Client: What is the target, and where does the binder sit?

Consultant: It is a phage protein with a metallopeptidase domain. The site combines loops, strand residues and helices, and the binder, a 64-residue minibinder, meets it with an N-terminal loop and two helices. All structures and outcomes here are computer predictions, and real binding may differ.

Client: The target sequence is: MSRKNKLPPDTIGRFEALGIKWFLTQPYPYMVCCIDPQDDEQLAKMDQALDKWRDVGKPCQTGRATAYFTDDAYVAIVQIKRCKHWRAVIAHEITHIKNFIADDFGITWDKTNDEPEAYLVGALFTQIERAYEGLGYGKKS

The starting binder is: GFKRNFSKRTLEIMLENALENLEKLIEMYKNAPDDPQRRQQIIQIIIATIKVIIEIIQQLIEKQ

The predicted pose of the binder on its target:
Amino acid sequence: MSRKNKLPPDTIGRFEALGIKWFLTQPYPYMVCCIDPQDDEQLAKMDQALDKWRDVGKPCQTGRATAYFTDDAYVAIVQIKRCKHWRAVIAHEITHIKNFIADDFGITWDKTNDEPEAYLVGALFTQIERAYEGLGYGKKS
Amino acid sequence: GFKRNFSKRTLEIMLENALENLEKLIEMYKNAPDDPQRRQQIIQIIIATIKVIIEIIQQLIEKQ
Repeated sequence: MSRKNKLPPDTIGRFEALGIKWFLTQPYPYMVCCIDPQDDEQLAKMDQALDKWRDVGKPCQTGRATAYFTDDAYVAIVQIKRCKHWRAVIAHEITHIKNFIADDFGITWDKTNDEPEAYLVGALFTQIERAYEGLGYGKKS
Repeated sequence: GFKRNFSKRTLEIMLENALENLEKLIEMYKNAPDDPQRRQQIIQIIIATIKVIIEIIQQLIEKQ
């Protein structure tokens, strides 16, 4: 689990200039960017926007979520390979992302008051699934 | 609270997004008049959202 890497300033501006899609999740506004780790063009855009956000040359895992921070955002970068069970991979990565959010917003998850956590997990799943559907996951192309 | 200070631009984006989400949550609350357990569940999320909004506003004030 990778986290606490500092990104260059103005991450939002760099993403917008390069057409890199991202979203904020709720109720804790964490920036999330979803990419296909097997898409060299997408990886090149990410390298241009973020510099040194990944370990070049290491084997690509089926799924990874990495947390970063900048002067302008908390950012999770999600990487999921195309595979039959990619939705299950989303669920796995959400566990990491929600804990990144807890650490960065100073939250302790409370099972006697867990509706904010449940809302966050639902929002993360919906938004990440839409992102990967937009990349063609789950479709015969 | 937030562990980082954010730029004014980022705080304004976060605030707009949080206010939009709060409006959605209030609508969900209004649409559950006869379900006190669901209303309580929605209130928990509203409170979390309001705490985030307060933190965003506090940082915006500090940047004036």

Does R4E+R9E+N21G strengthen or weaken the complex?

Consultant: It is predicted to weaken it greatly, leaving no reliable pose. In the starting binder, Arg4 lies against target Phe69 and Tyr74, Arg9 forms a salt bridge with target Asp10, and Asn21 hydrogen-bonds to target Tyr119. This trial cannot separate the mutations' effects.

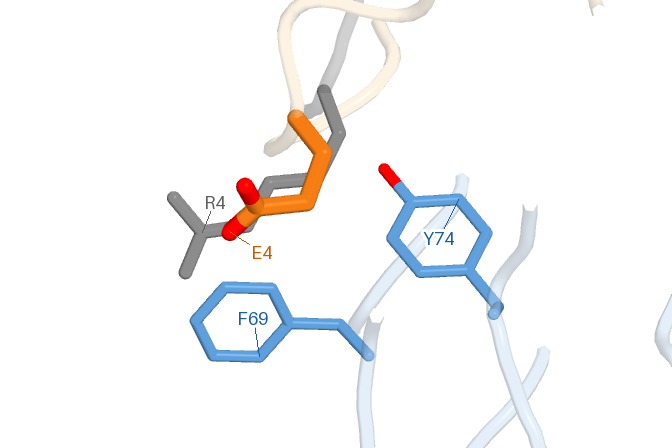
R4E beside target Phe69 and Tyr74, with the old side chain gray, the new one orange and target residues blue. Throughout, dashed lines are the polar contacts of just the one model drawn; the text counts only contacts that most of the models share.

Client: Does R9P weaken or strengthen the grip?

Consultant: Neither; the predicted grip is essentially unchanged. Proline gives up the bridge to target Asp10, while binder Gly1 gains a backbone hydrogen bond with target Phe105. The bridge seems dispensable, and the starting design stays.

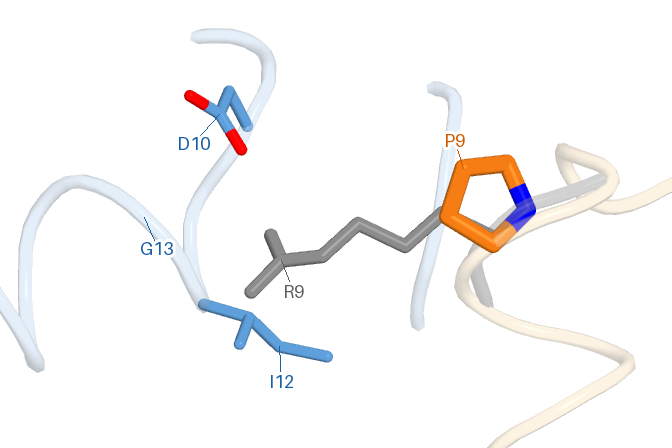
R9P near target Asp10, Ile12 and Gly13.

Client: Is N17H a gain, a loss or neutral?

Consultant: A predicted gain, making it the running best. In the first helix, Asn17 only rests on target Leu24. Histidine keeps that contact, reaches Pro29 and hydrogen-bonds to the backbone of Leu24 and Thr25. That probably outweighs losing binder Asn21's bond to target Tyr119.

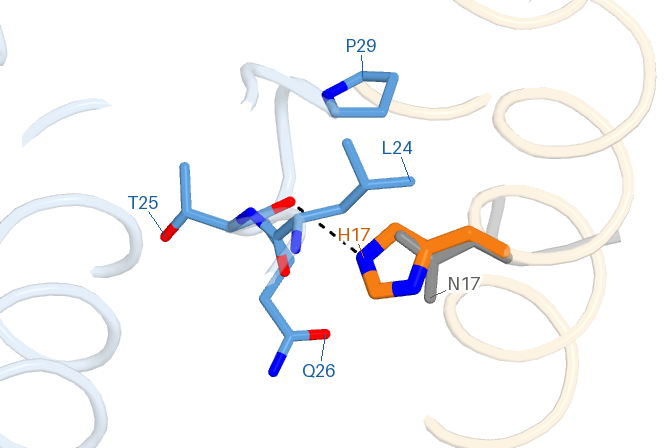
N17H with target Leu24, Thr25, Gln26 and Pro29.

Client: What happens to binding with V52W?

Consultant: It is expected to get much weaker, with no dependable pose. Val52, in the second helix, sits against the target loop at Pro29, where tryptophan is probably too bulky.

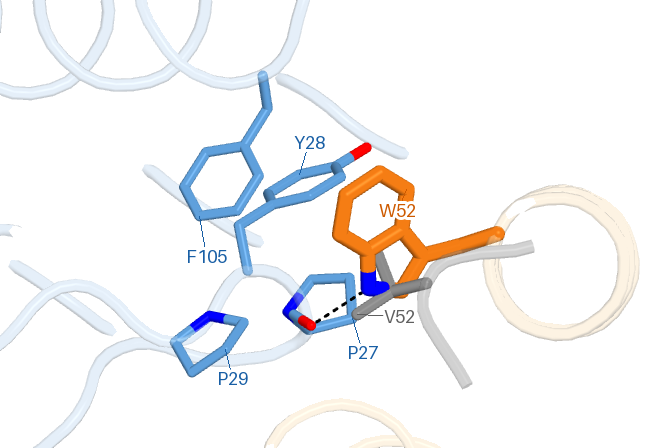
V52W with target Pro27, Tyr28, Pro29 and Phe105.

Client: Does K3R strengthen or weaken the complex?

Consultant: Neither, in the prediction, so Lys3 stays. Both residues touch target Asp104 and Gly106 and share a backbone-to-backbone hydrogen bond with Asp104, which needs no particular side chain.

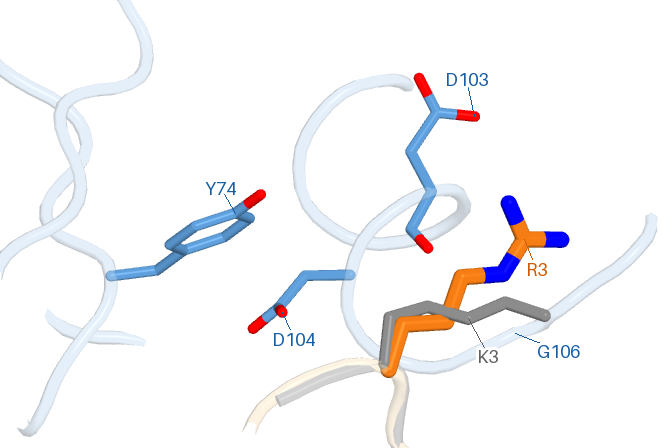
K3R with target Tyr74, Asp103, Asp104 and Gly106.

Client: How does F6L+I13L+K24E affect the grip?

Consultant: It strengthens the modelled grip and becomes the running best. Leu6 keeps phenylalanine's contacts with target Ala73 and Tyr74, Leu13 still meets target Ile12, and Glu24 grazes target Gln26 where lysine had no stable partner. Binder Lys3's backbone also bonds to target Tyr74, and binder Met14 reaches target Phe105. No single mutation can take the credit.

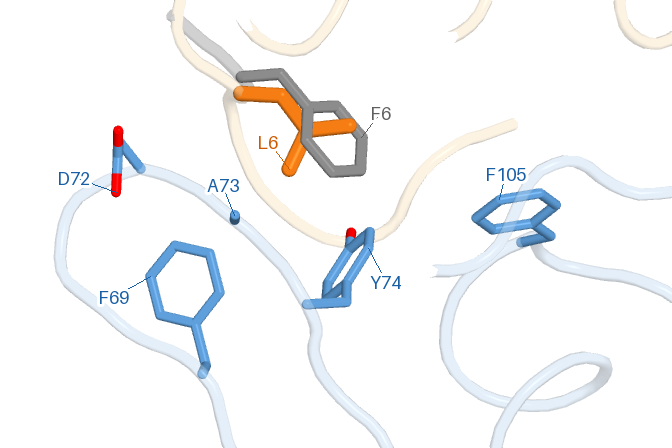
F6L with target Phe69, Asp72, Ala73, Tyr74 and Phe105.

Client: Is R4E alone a gain, a loss or neutral?

Consultant: A predicted gain, and the new running best. Like arginine, Glu4 lies on target Phe69 and Tyr74 and keeps the backbone bond to Tyr74. Binder Gln44 recovers a hydrogen bond to target Asn113, but the local contacts don't explain the improvement. A mutation from a losing combination can still help.

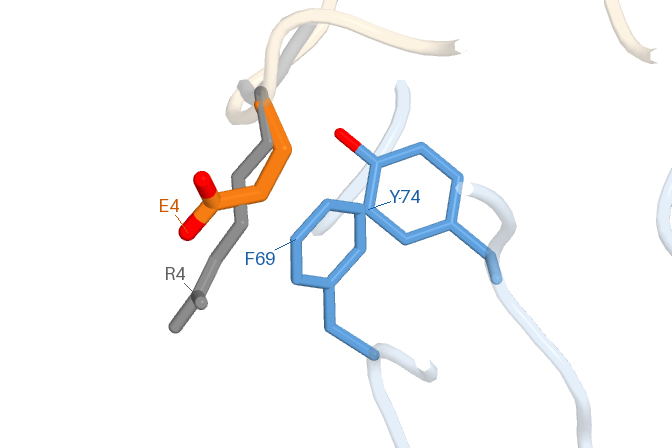
R4E with target Phe69 and Tyr74.

Client: What happens with M14I?

Consultant: Predicted binding gets weaker. Met14 spans target Pro29 and Phe105; isoleucine touches Leu24 and Pro29 but misses Phe105, perhaps lacking methionine's flexible reach. Binder Asn21's bond to target Tyr119, which has returned in the running best, also goes.

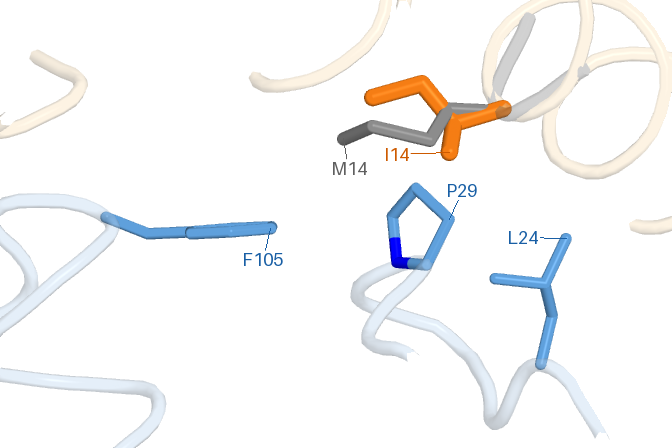
M14I with target Leu24, Pro29 and Phe105.

Client: Does Q44D strengthen or weaken the complex?

Consultant: It weakens the predicted complex. Gln44, in the second helix, hydrogen-bonds to target Asn113 and the backbone of Glu115. Aspartate merely touches Asn113. It is probably too short, and its charge may suit this acidic stretch poorly.

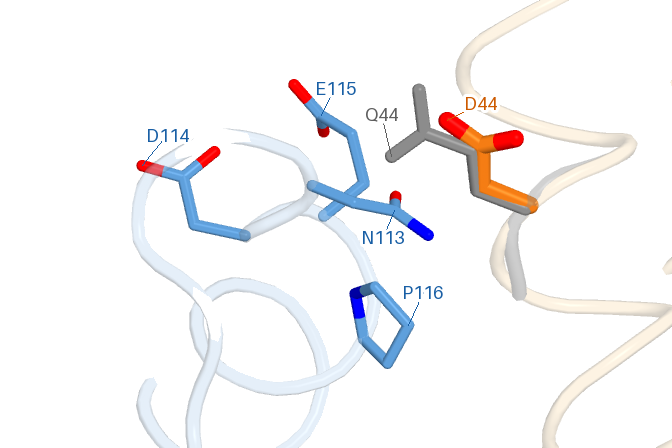
Q44D with target Asn113, Asp114, Glu115 and Pro116.

Client: What does Q41L do to the grip?

Consultant: It weakens the computed grip sharply, and no convincing pose remains. Gln41 hydrogen-bonds to target Glu115. Leucine cannot, and may leave that charged group without a partner.

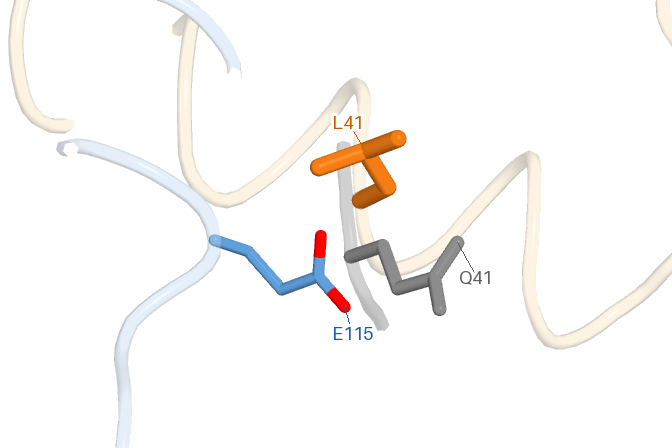
Q41L with target Glu115.

Client: Gain, loss or neutral for N21H?

Consultant: A predicted loss. Like Asn21, histidine touches target Gln26 and bonds to Tyr119, and it adds packing against Pro27 and Tyr119. However, binder Met14 loses target Phe105, so the larger ring may shift the helix.

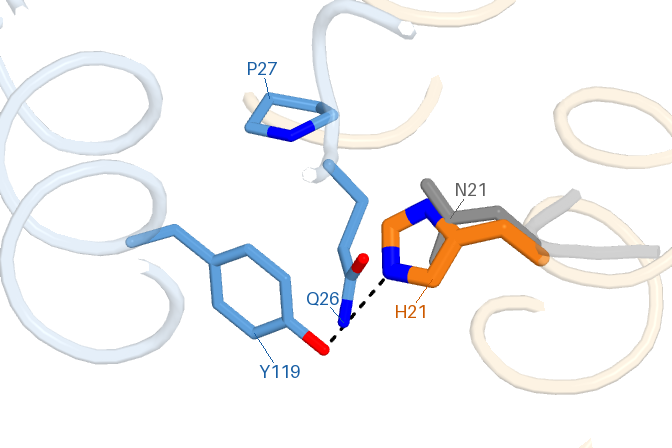
N21H with target Gln26, Pro27 and Tyr119.

Client: What happens if we go with S7N?

Consultant: Binding is expected to weaken. Asparagine keeps serine's backbone bond with target Asp72 and adds a side-chain bond to it, but binder Thr10 loses target Ala73. The extra bulk may disturb the start of the first helix.

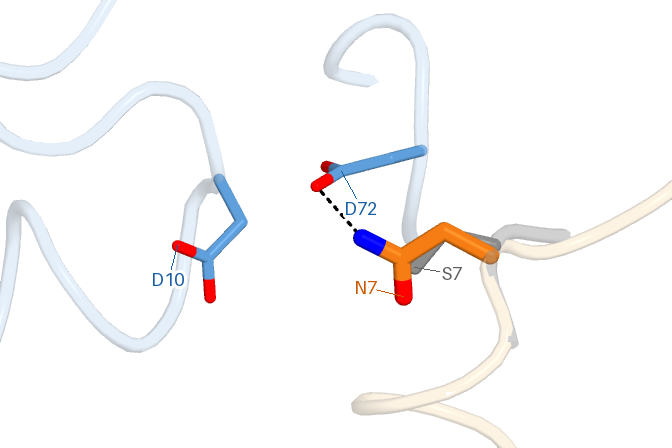
S7N with target Asp10 and Asp72.

Client: Does H17D strengthen or weaken the complex?

Consultant: It weakens the modelled complex. Aspartate still touches target Leu24 but loses Pro29 and the bonds to the Leu24 and Thr25 backbone. As with the original asparagine, reach seems lacking, and aspartate cannot normally donate hydrogen bonds from its side chain.

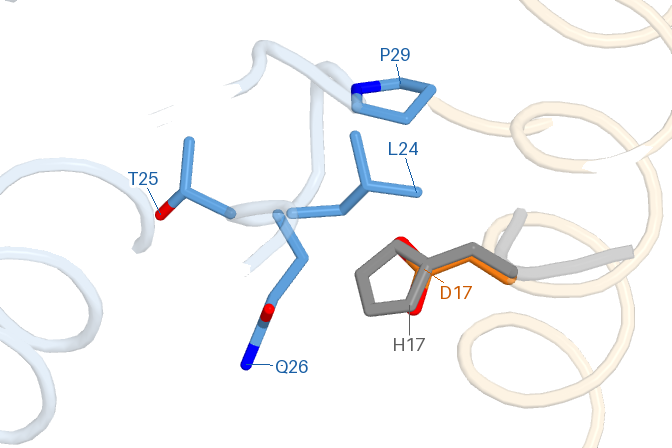
H17D with target Leu24, Thr25, Gln26 and Pro29.

Client: Does K3R+E4V+Q44T weaken or strengthen the grip?

Consultant: It weakens the predicted grip greatly. Arg3 adds a bond to the backbone of target Asp103, and Val4 retains glutamate's contacts. Thr44 touches target Glu115 and Pro116 but loses glutamine's hydrogen bonds. That echoes Q44D, though this trial doesn't isolate it.

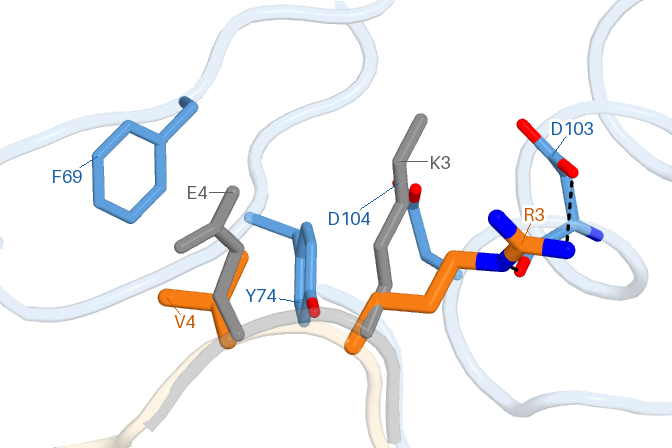
K3R and E4V with target Phe69, Tyr74, Asp103 and Asp104.

Client: How would you label L13R+N21L+I45L?

Consultant: A large predicted loss. Arg13 keeps target Ile12 and adds a salt bridge to target Glu16. Leu21 cannot hydrogen-bond to target Tyr119, and Leu45 trades target Pro27 for Pro116. Binder Leu25 also loses Tyr119, and binder Gln41 its bond to target Glu115. These combined losses may outweigh the new bridge.

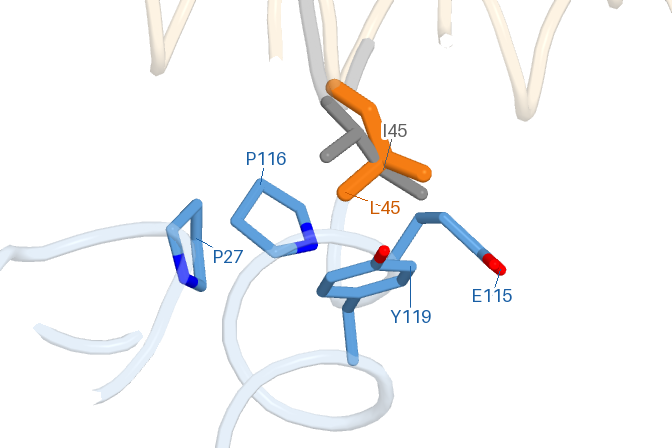
I45L with target Pro27, Glu115, Pro116 and Tyr119.

Client: What happens with E4G+R9K+N21Y?

Consultant: Computed binding gets much weaker. Gly4 hardly meets target Tyr74 and loses Phe69, while Lys9 preserves the bridge to target Asp10. Tyr21 and binder Leu25 both lose target Tyr119. New links from binder Lys3 to target Asp103 and binder Arg38 to Tyr119 apparently don't compensate, and the blame cannot be divided.

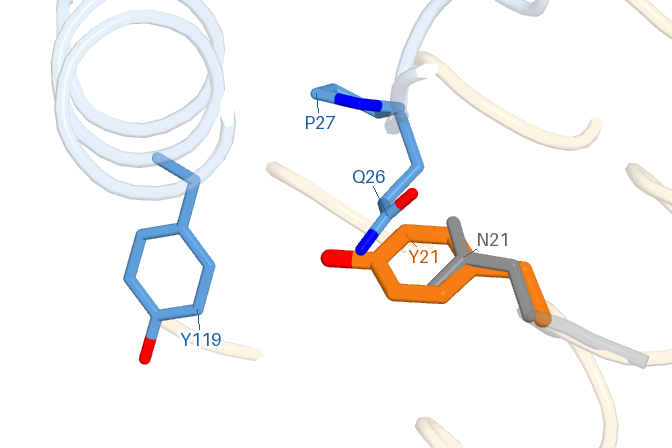
N21Y with target Gln26, Pro27 and Tyr119.

Client: Does V52A strengthen or weaken the complex?

Consultant: It is predicted to weaken it. Alanine leaves target Pro29 for Tyr28 and Phe105, binder Lys3 loses target Asp104, and binder Met14 loses Phe105. Together with V52W, this suggests a space suited to valine's size.

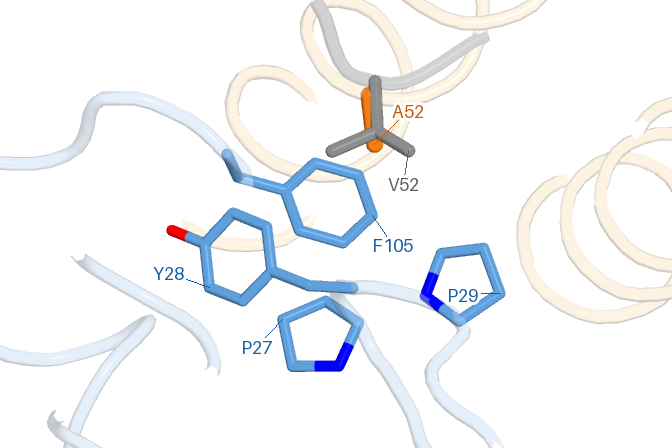
V52A with target Pro27, Tyr28, Pro29 and Phe105.

Client: How does the grip fare with F2I+L6F+N21H?

Consultant: It is predicted to weaken severely, with no trustworthy pose. The mutations replace Phe2 on target Phe105, Leu6 on target Ala73 and Tyr74, and Asn21 at target Tyr119. N21H is unfavorable alone, but the others' shares are unknown.

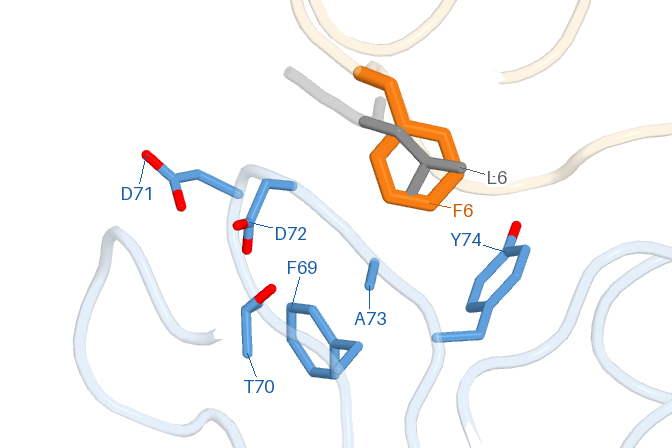
L6F with target Phe69, Asp72, Ala73 and Tyr74.

Client: Is N5D a gain, a loss or neutral?

Consultant: A predicted loss. Both side chains only brush target Phe69, so the contacts don't explain it.

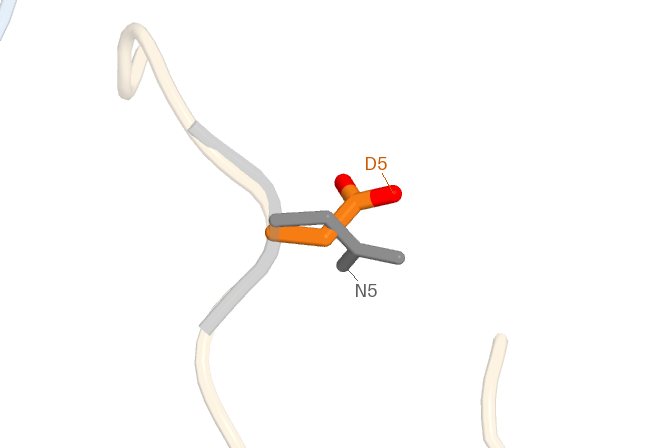
N5D, with no target residue close enough to be drawn.

Client: Which design is best overall?

Consultant: The one carrying R4E+F6L+I13L+N17H+K24E, whose predicted binding is far better than the start's, with a confidently modelled interface.

Its sequence is: GFKENLSKRTLELMLEHALENLEELIEMYKNAPDDPQRRQQIIQIIIATIKVIIEIIQQLIEKQ

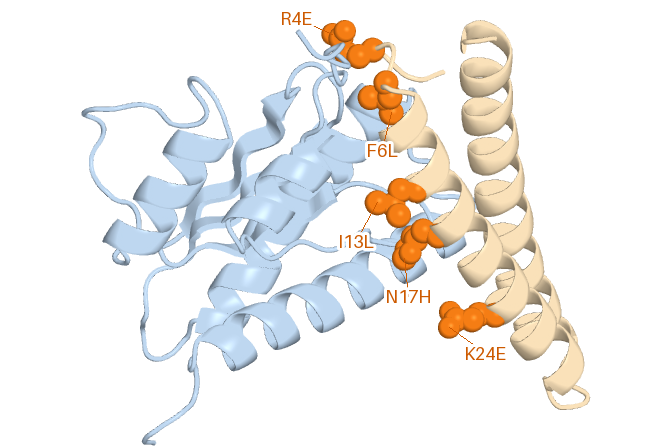
The final complex, with the target pale blue, the binder pale orange and side chains that differ from the start as orange spheres.

Client: What does this target want from a binder?

Consultant: The predictions favor an N-terminal loop whose backbone bonds to target Asp72, Tyr74 and Asp104, with binder Phe2 on target Phe105, and Glu4 and Leu6 along target Tyr74.

In the first helix, they favor flexible Met14 between target Pro29 and Phe105, His17 bonding to the backbone of target Leu24 and Thr25, and small, polar Asn21 beside target Tyr119. The salt bridge from binder Arg9 looks optional.

In the second helix, they favor long, neutral hydrogen bonders, Gln41 and Gln44, at target Glu115 and Asn113. Hydrophobic Ile45 lies against target Tyr119, and medium-sized Val52 against target Pro29.

They argue against aspartate at binder positions 5, 17 and 44, leucine at 41, isoleucine at 14, extra bulk at 7 and 21, and either tryptophan or alanine at 52. An added contact can accompany weaker predicted binding, so check what the rest of the interface loses.